The antibody Fv covered an exposed loop and the edge of a neighboring strand on its target, a Kazal-like domain-containing protein from Bacteroidota. All structures and all shifts in binding came from computation, not from experiment.

Target sequence: MNTLYKYLLFSIIVFIGCSENDSDEVCKGPTMEMPCTKEYRPVCGCDGVTYSNDCVAKSEGIINWTEGVCSN

Starting Fv: VH: EVQLEESGPELVRPGTSVKISCKASGYTFTNYFIGWVKQRPGHGFEWIGDILPAIGETTNNEKFRGKAILTADTSSSTAYMQLSSLTSEDSAVYFCARVAQRSNAMDYWGQGTSVTVSS VL: DIVLTQAAFSNPVTLGASASISCRSSKSVLHPSGNNLLYWYLQKPGQSPQLLIYQASNRFSGAPDRFSGSGSGTDFTLRISRVEAEDVGVYYCAQDLSLPPTFGGGTKLEIK

Residues were numbered sequentially along each chain, not by an antibody convention. At the start, light CDR-L1 and CDR-L3 met target Glu33 and Pro35, while heavy CDR-H3 ran along target Cys36 to Glu39. Heavy CDR-H1 and CDR-H2 covered target Lys38, Tyr40 and Thr50 to Ser52. Each step was compared with the current lead, initially this Fv, and changed two residues, so neither mutation could be judged alone.

Step 1, heavy Arg102Thr/light Ser33Gly, was computed to be unfavorable. Heavy Arg102 had formed a salt bridge with target Glu39, which threonine cannot do, whereas light Ser33 had no steady contact. The variant could not be placed reliably on the target, leaving the cause open.

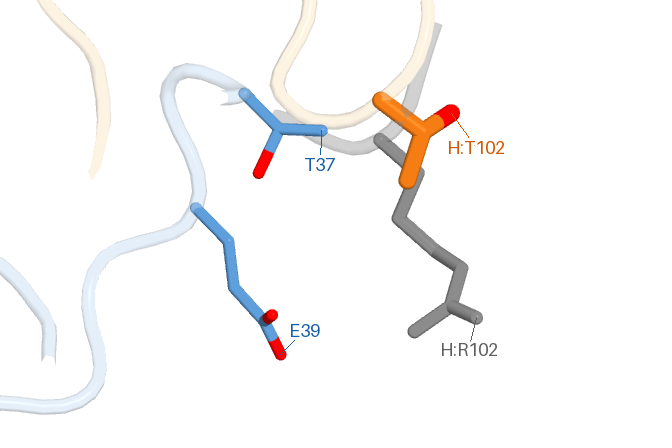
Heavy Arg102Thr beside target Thr37 and Glu39, with the old side chain in gray, the new one in orange and target residues in blue. The close-ups each come from a single predicted structure, whose polar contacts are dashed; some don't hold up in repeat predictions, and the text doesn't count them.

In step 2, heavy Ala100Ile/Asn104Gln was computed to be strongly unfavorable, and no dependable binding mode emerged. Heavy Asn104 had hydrogen-bonded to the backbone of target Cys36 and Lys38, a geometry that a longer amide might miss. Heavy Ala100 had only grazed target Lys38, but added bulk there may have distorted CDR-H3.

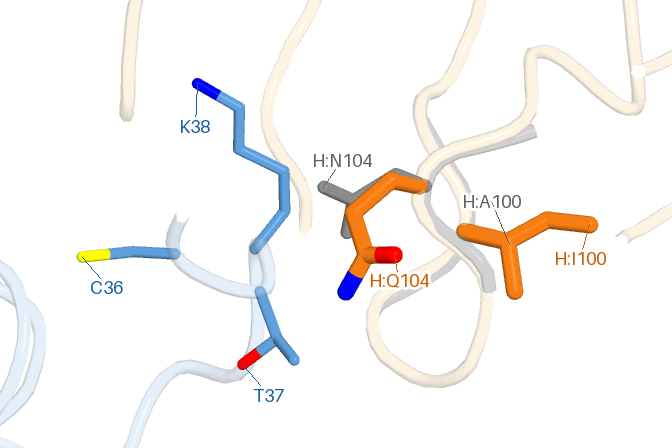
Heavy Ala100Ile/Asn104Gln with target Cys36, Thr37 and Lys38, the variant overlaid on the earlier pose.

Heavy Ala100Leu/light Ser98Asp, in step 3, was also computed to be highly unfavorable. The complex was uncertain, but heavy position 100 had again been enlarged. Light Ser98 had hydrogen-bonded to target Glu33, and an aspartate there would be expected to repel that carboxylate.

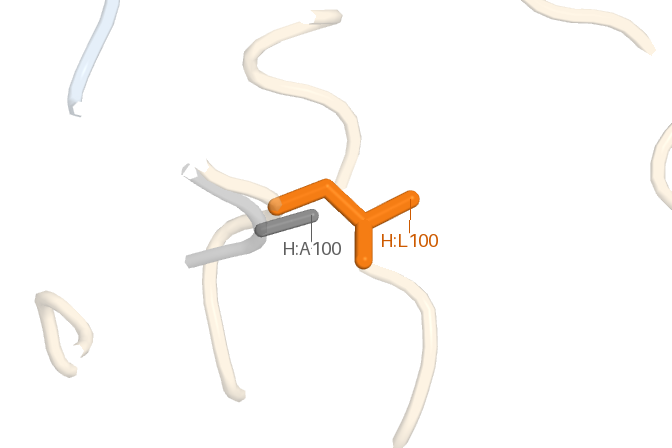
Heavy Ala100Leu, with no target residue near enough to be drawn.

Step 4 introduced heavy Leu52Val/light Ser98Tyr, computed to be unfavorable. Heavy Leu52 had rested against target Tyr40 and Ser52, which the shorter valine might not reach, and tyrosine replaced the serine bonded to target Glu33. The new side chains could not be located with confidence.

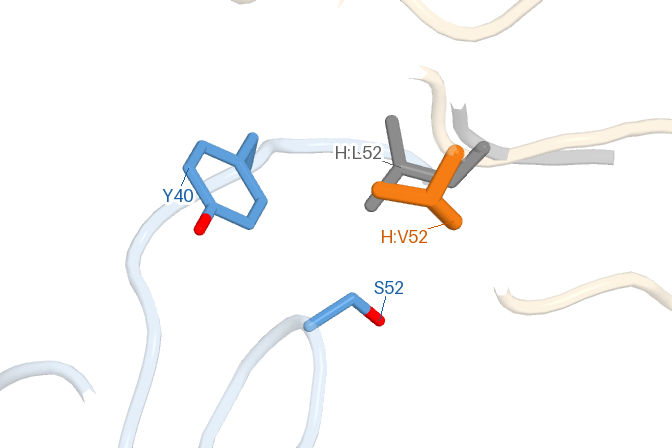
Heavy Leu52Val near target Tyr40 and Ser52.

For heavy Phe33Trp/Ile55Asn, step 5, the computed effect was very unfavorable, with no settled orientation on the target. Heavy Phe33 had lain against target Lys38 and Ser52, and heavy Ile55 against target Tyr40, Thr50, Tyr51 and Ser52. A larger ring and a polar amide may have spoiled this close packing.

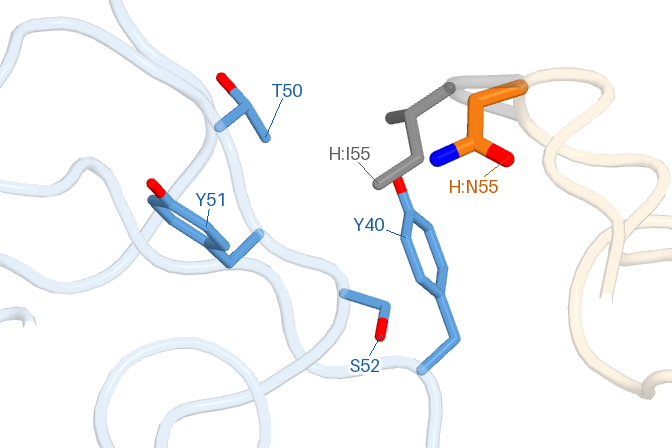
Heavy Ile55Asn with target Tyr40, Thr50, Tyr51 and Ser52.

Step 6, heavy Phe33Gln/Asp50His, was computed to be markedly unfavorable. It removed both the ring beside target Lys38 and the carboxylate that formed a salt bridge with it. The lysine was plausibly left poorly accommodated, although the modelled complex was too uncertain to show this.

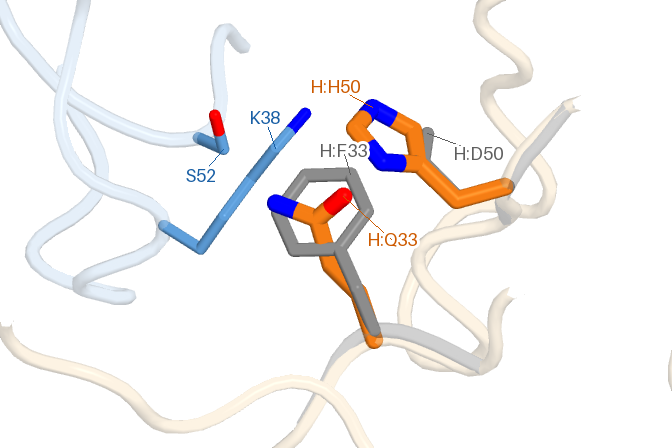
Heavy Phe33Gln/Asp50His with target Lys38 and Ser52, the variant overlaid on the earlier pose.

In step 7, light Asp96Tyr/Pro100Arg was computed to be favorable and became the current lead. Neither original residue had held a steady contact. Light Tyr96 now hydrogen-bonded to target Lys38 and packed against it, while heavy Asn104 lost its packing there. Tyrosine suits lysine, offering a ring to the aliphatic stem and a hydroxyl to the amine. Light Arg100 made no lasting contact, though an indirect contribution remained possible.

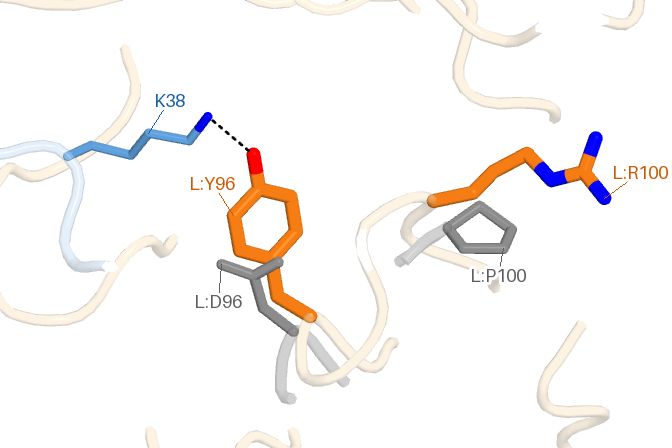
Light Asp96Tyr/Pro100Arg with target Lys38.

Heavy Asn31Tyr/Asn104Arg, step 8, was computed to be unfavorable. Heavy Tyr31 touched target Tyr40 as the asparagine had. Heavy Arg104 bonded to the backbone of target Pro35 and Cys36 instead of Cys36 and Lys38, and its packing moved off target Thr37. Heavy Arg102 gained packing on target Glu39, but the longer side chain at heavy position 104 apparently fitted the loop less well.

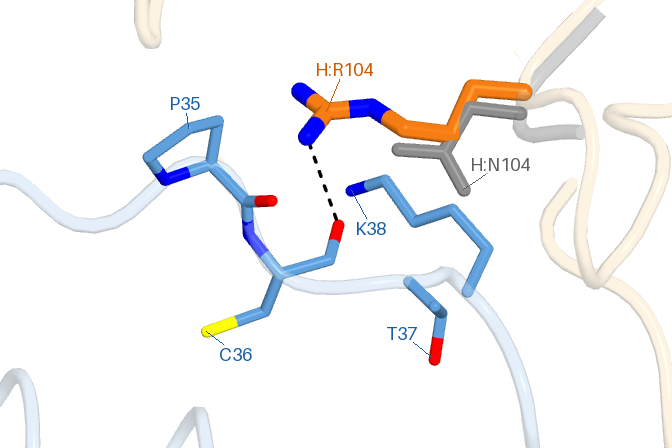
Heavy Asn104Arg along target Pro35, Cys36, Thr37 and Lys38.

Step 9 combined heavy Phe33Trp/Gln101Arg and was computed to be strongly unfavorable, without a trustworthy pose. Heavy Gln101 had packed against target Lys38 and Glu39 and paired with them backbone to backbone. Both mutations added bulk near the lysine, and arginine also brought a like charge.

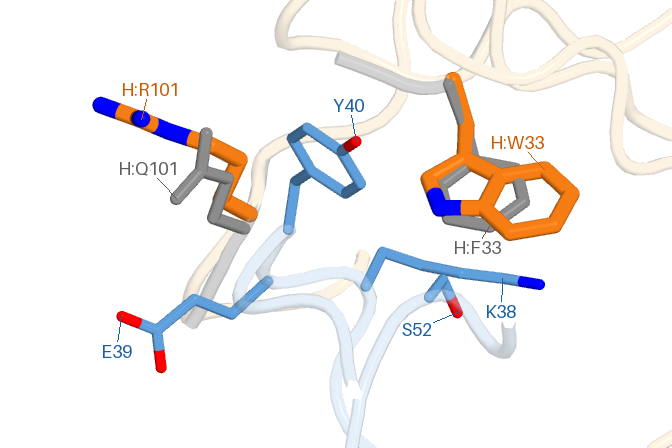
Heavy Phe33Trp/Gln101Arg with target Lys38, Glu39, Tyr40 and Ser52.

The computed result of step 10, heavy Asp50Asn/Gln101Trp, was likewise very unfavorable. The binding mode was unresolved. Asparagine kept the shape of heavy Asp50 but not the charge that paired with target Lys38, and tryptophan may have crowded the backbone pairing at heavy position 101.

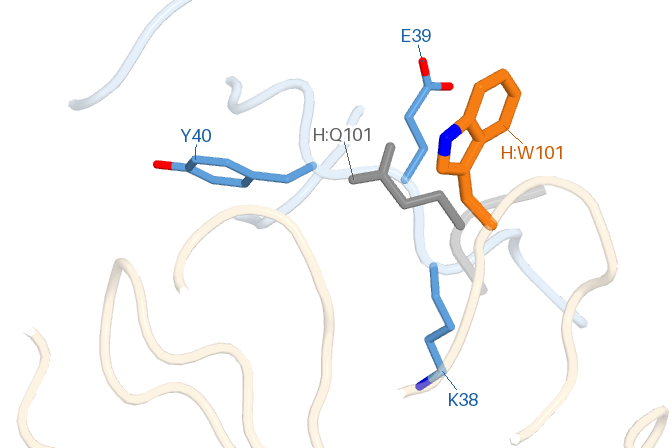
Heavy Gln101Trp with target Lys38, Glu39 and Tyr40, the variant overlaid on the earlier pose.

In step 11, heavy Leu52Tyr/light Tyr96Asn was computed to be highly unfavorable. It removed the light-chain ring from target Lys38 and put a bulky one where leucine had fitted against target Tyr40 and Ser52. Either could have contributed, and no reliable complex was obtained.

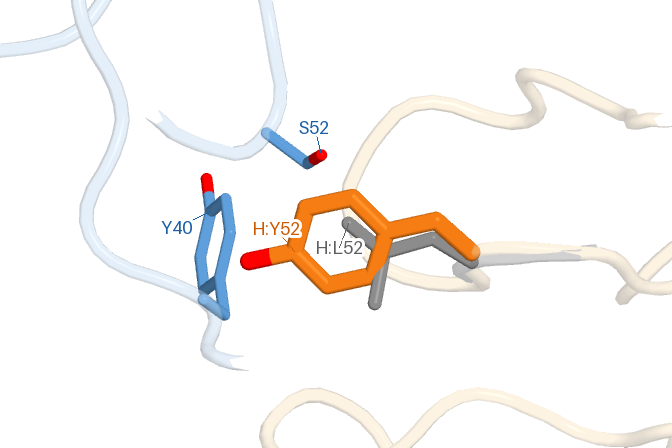
Heavy Leu52Tyr with target Tyr40 and Ser52, the variant overlaid on the earlier pose.

Step 12, heavy Val99Thr/light Leu97Pro, was computed to be unfavorable. Heavy Thr99 still packed on target Lys38, though with a hydroxyl in place of a methyl. Light Leu97 had covered target Pro35, whereas proline only brushed Pro35 and Cys36, suggesting a loss of nonpolar contact.

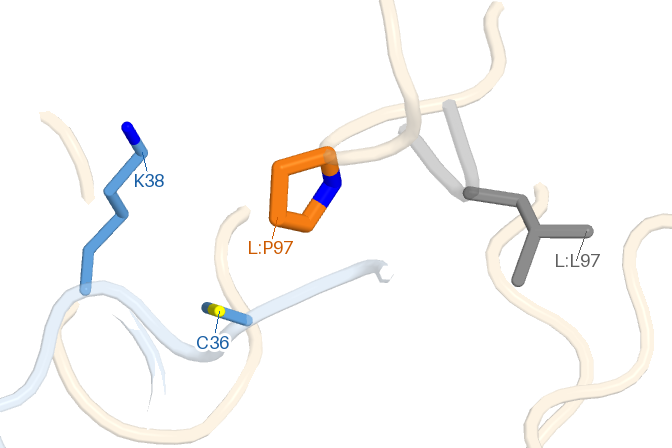
Light Leu97Pro with target Cys36 and Lys38, the previous binder overlaid on the new pose.

Heavy Asn31Glu/Ala100Asn was computed to be markedly unfavorable in step 13. The mutated positions kept their contacts, heavy Glu31 against target Tyr40 and heavy Asn100 just reaching target Lys38. However, heavy Gln101 lost both backbone hydrogen bonds, and heavy Ile55 left target Tyr40. As in steps 2 and 3, enlarging heavy Ala100 may have disturbed CDR-H3.

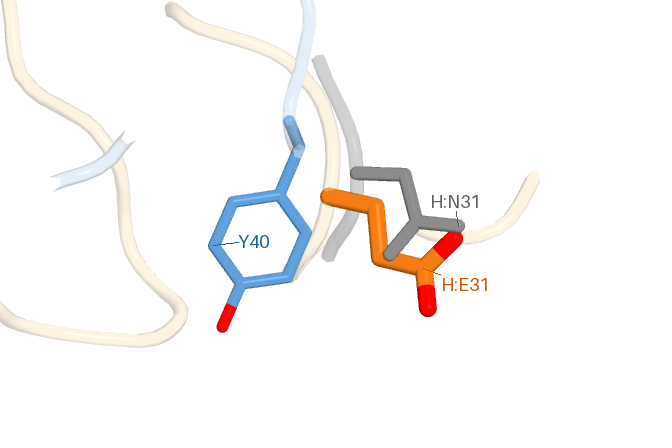
Heavy Asn31Glu beside target Tyr40.

Step 14, heavy Phe29Val/light Ser98Phe, was computed to be favorable, giving a new current lead. Light Ser98 had by then no steady contact, but phenylalanine spread over target Glu33, Met34 and Pro35, a stretch with nonpolar surface to offer a ring. Heavy position 29 had no stable contact before or after, and heavy Gln101 gained a hydrogen bond to the backbone of target Tyr40. The similar tyrosine in step 4 had come with a different partner mutation and background, so ring packing remained only a plausible explanation.

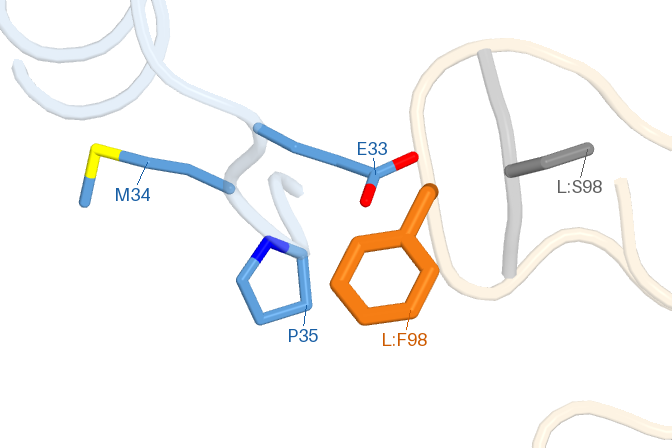
Light Ser98Phe with target Glu33, Met34 and Pro35.

In step 15, heavy Leu52Phe/light Leu97Phe was computed to be strongly unfavorable. Light Phe97 kept the contact with target Pro35 but added none. Heavy Phe52 retained target Tyr40 and lost target Ser52, while heavy Asn31 and Ala54 both came away from Tyr40. With the valine and tyrosine variants, this suggested a space sized for leucine.

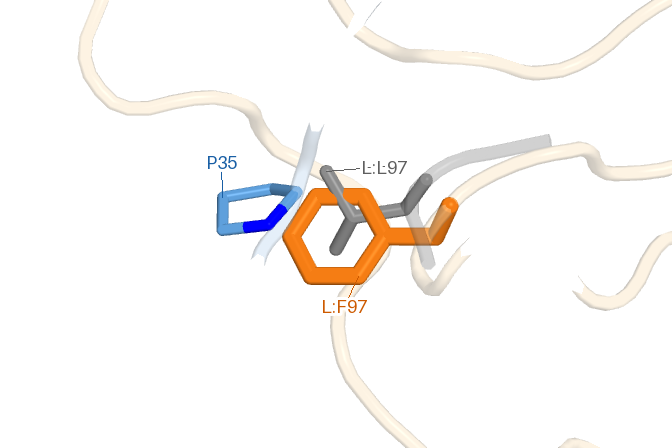
Light Leu97Phe beside target Pro35.

Heavy Asn104Tyr/light Tyr96Asp, step 16, was computed to be unfavorable. Light Asp96 packed on target Lys38 as the tyrosine had and added a salt bridge, but heavy Tyr104 traded its backbone hydrogen bonds for packing on target Thr37, Lys38 and Glu39. The Fv shifted: light His31 and Leu99 gained contacts, while heavy Gln101 lost its backbone pairing. The new interactions apparently did not compensate.

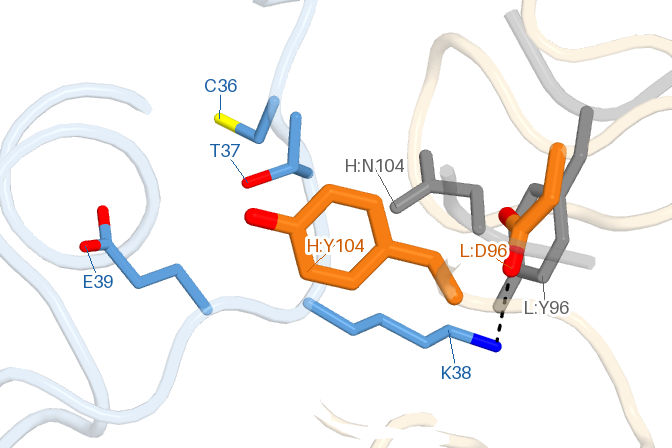
Heavy Asn104Tyr/light Tyr96Asp with target Cys36, Thr37, Lys38 and Glu39.

For step 17, heavy Gln101Arg/light Tyr96Thr, the computed change was very unfavorable. Heavy Arg101 preserved the backbone pairing but lost the packing on target Lys38 and the bond to target Tyr40. Light Thr96 no longer reached the lysine, and light Phe98 slipped off target Pro35. Uncovering Lys38 from both chains probably contributed.

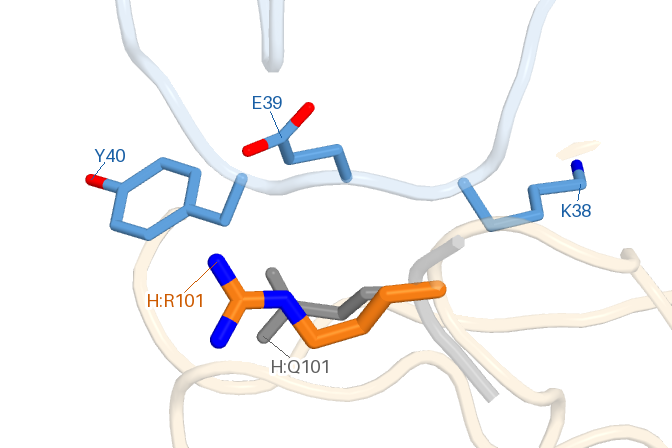
Heavy Gln101Arg with target Lys38, Glu39 and Tyr40.

Step 18, heavy Arg102Thr/light Pro101Ala, was computed to be favorable and was kept. In contrast to step 1, heavy Arg102 no longer had a salt bridge to lose, and like threonine it only skimmed target Thr37. Light position 101 had no steady contact in either form. Heavy Thr59 gained a hydrogen bond to target Lys38, but the mutated residues' own contacts did not explain the gain.

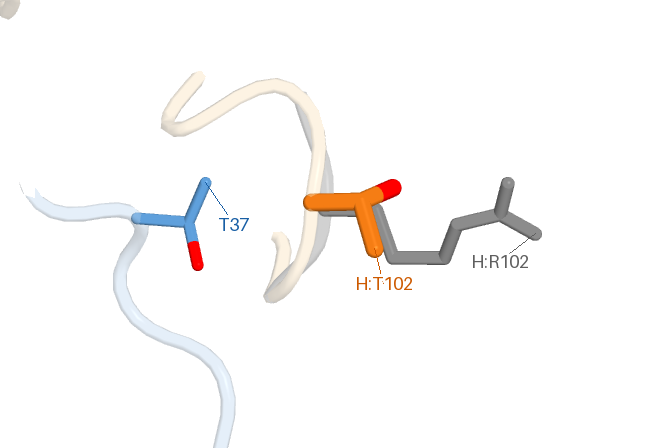
Heavy Arg102Thr near target Thr37.

The best design overall carried heavy Phe29Val/Arg102Thr and light Asp96Tyr/Ser98Phe/Pro100Arg/Pro101Ala. It was predicted to bind far better than the starting Fv, with a confidently modelled interface.

Final Fv: VH: EVQLEESGPELVRPGTSVKISCKASGYTVTNYFIGWVKQRPGHGFEWIGDILPAIGETTNNEKFRGKAILTADTSSSTAYMQLSSLTSEDSAVYFCARVAQTSNAMDYWGQGTSVTVSS VL: DIVLTQAAFSNPVTLGASASISCRSSKSVLHPSGNNLLYWYLQKPGQSPQLLIYQASNRFSGAPDRFSGSGSGTDFTLRISRVEAEDVGVYYCAQYLFLRATFGGGTKLEIK

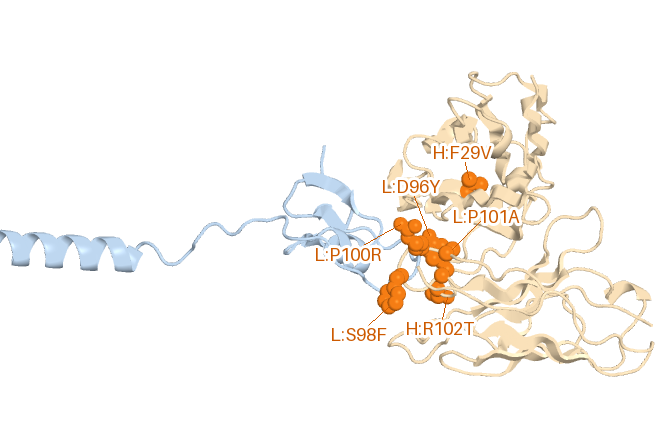
The whole final complex, with the target in pale blue, the binder in pale orange and side chains differing from the start as orange spheres.

The predictions favored enclosing target Lys38 with an acid at heavy Asp50, hydrogen-bond partners at light Tyr96 and heavy Thr59, and nonpolar walls at heavy Phe33 and Val99. They favored holding the target loop's backbone through heavy Gln101 and the short amide of heavy Asn104. Target Tyr40 and the Thr50 to Ser52 stretch were best served by aliphatic heavy Leu52 and Ile55, with heavy Glu57 bonding to Ser52. Target Glu33 to Pro35 suited the hydrophobic cover of light Leu97 and Phe98. With the caveat that all mutations were paired, the predictions argued against enlarging heavy Ala100, Gln101 or Asn104, resizing heavy Leu52, replacing heavy Phe33, neutralizing heavy Asp50, or removing the ring of light Tyr96.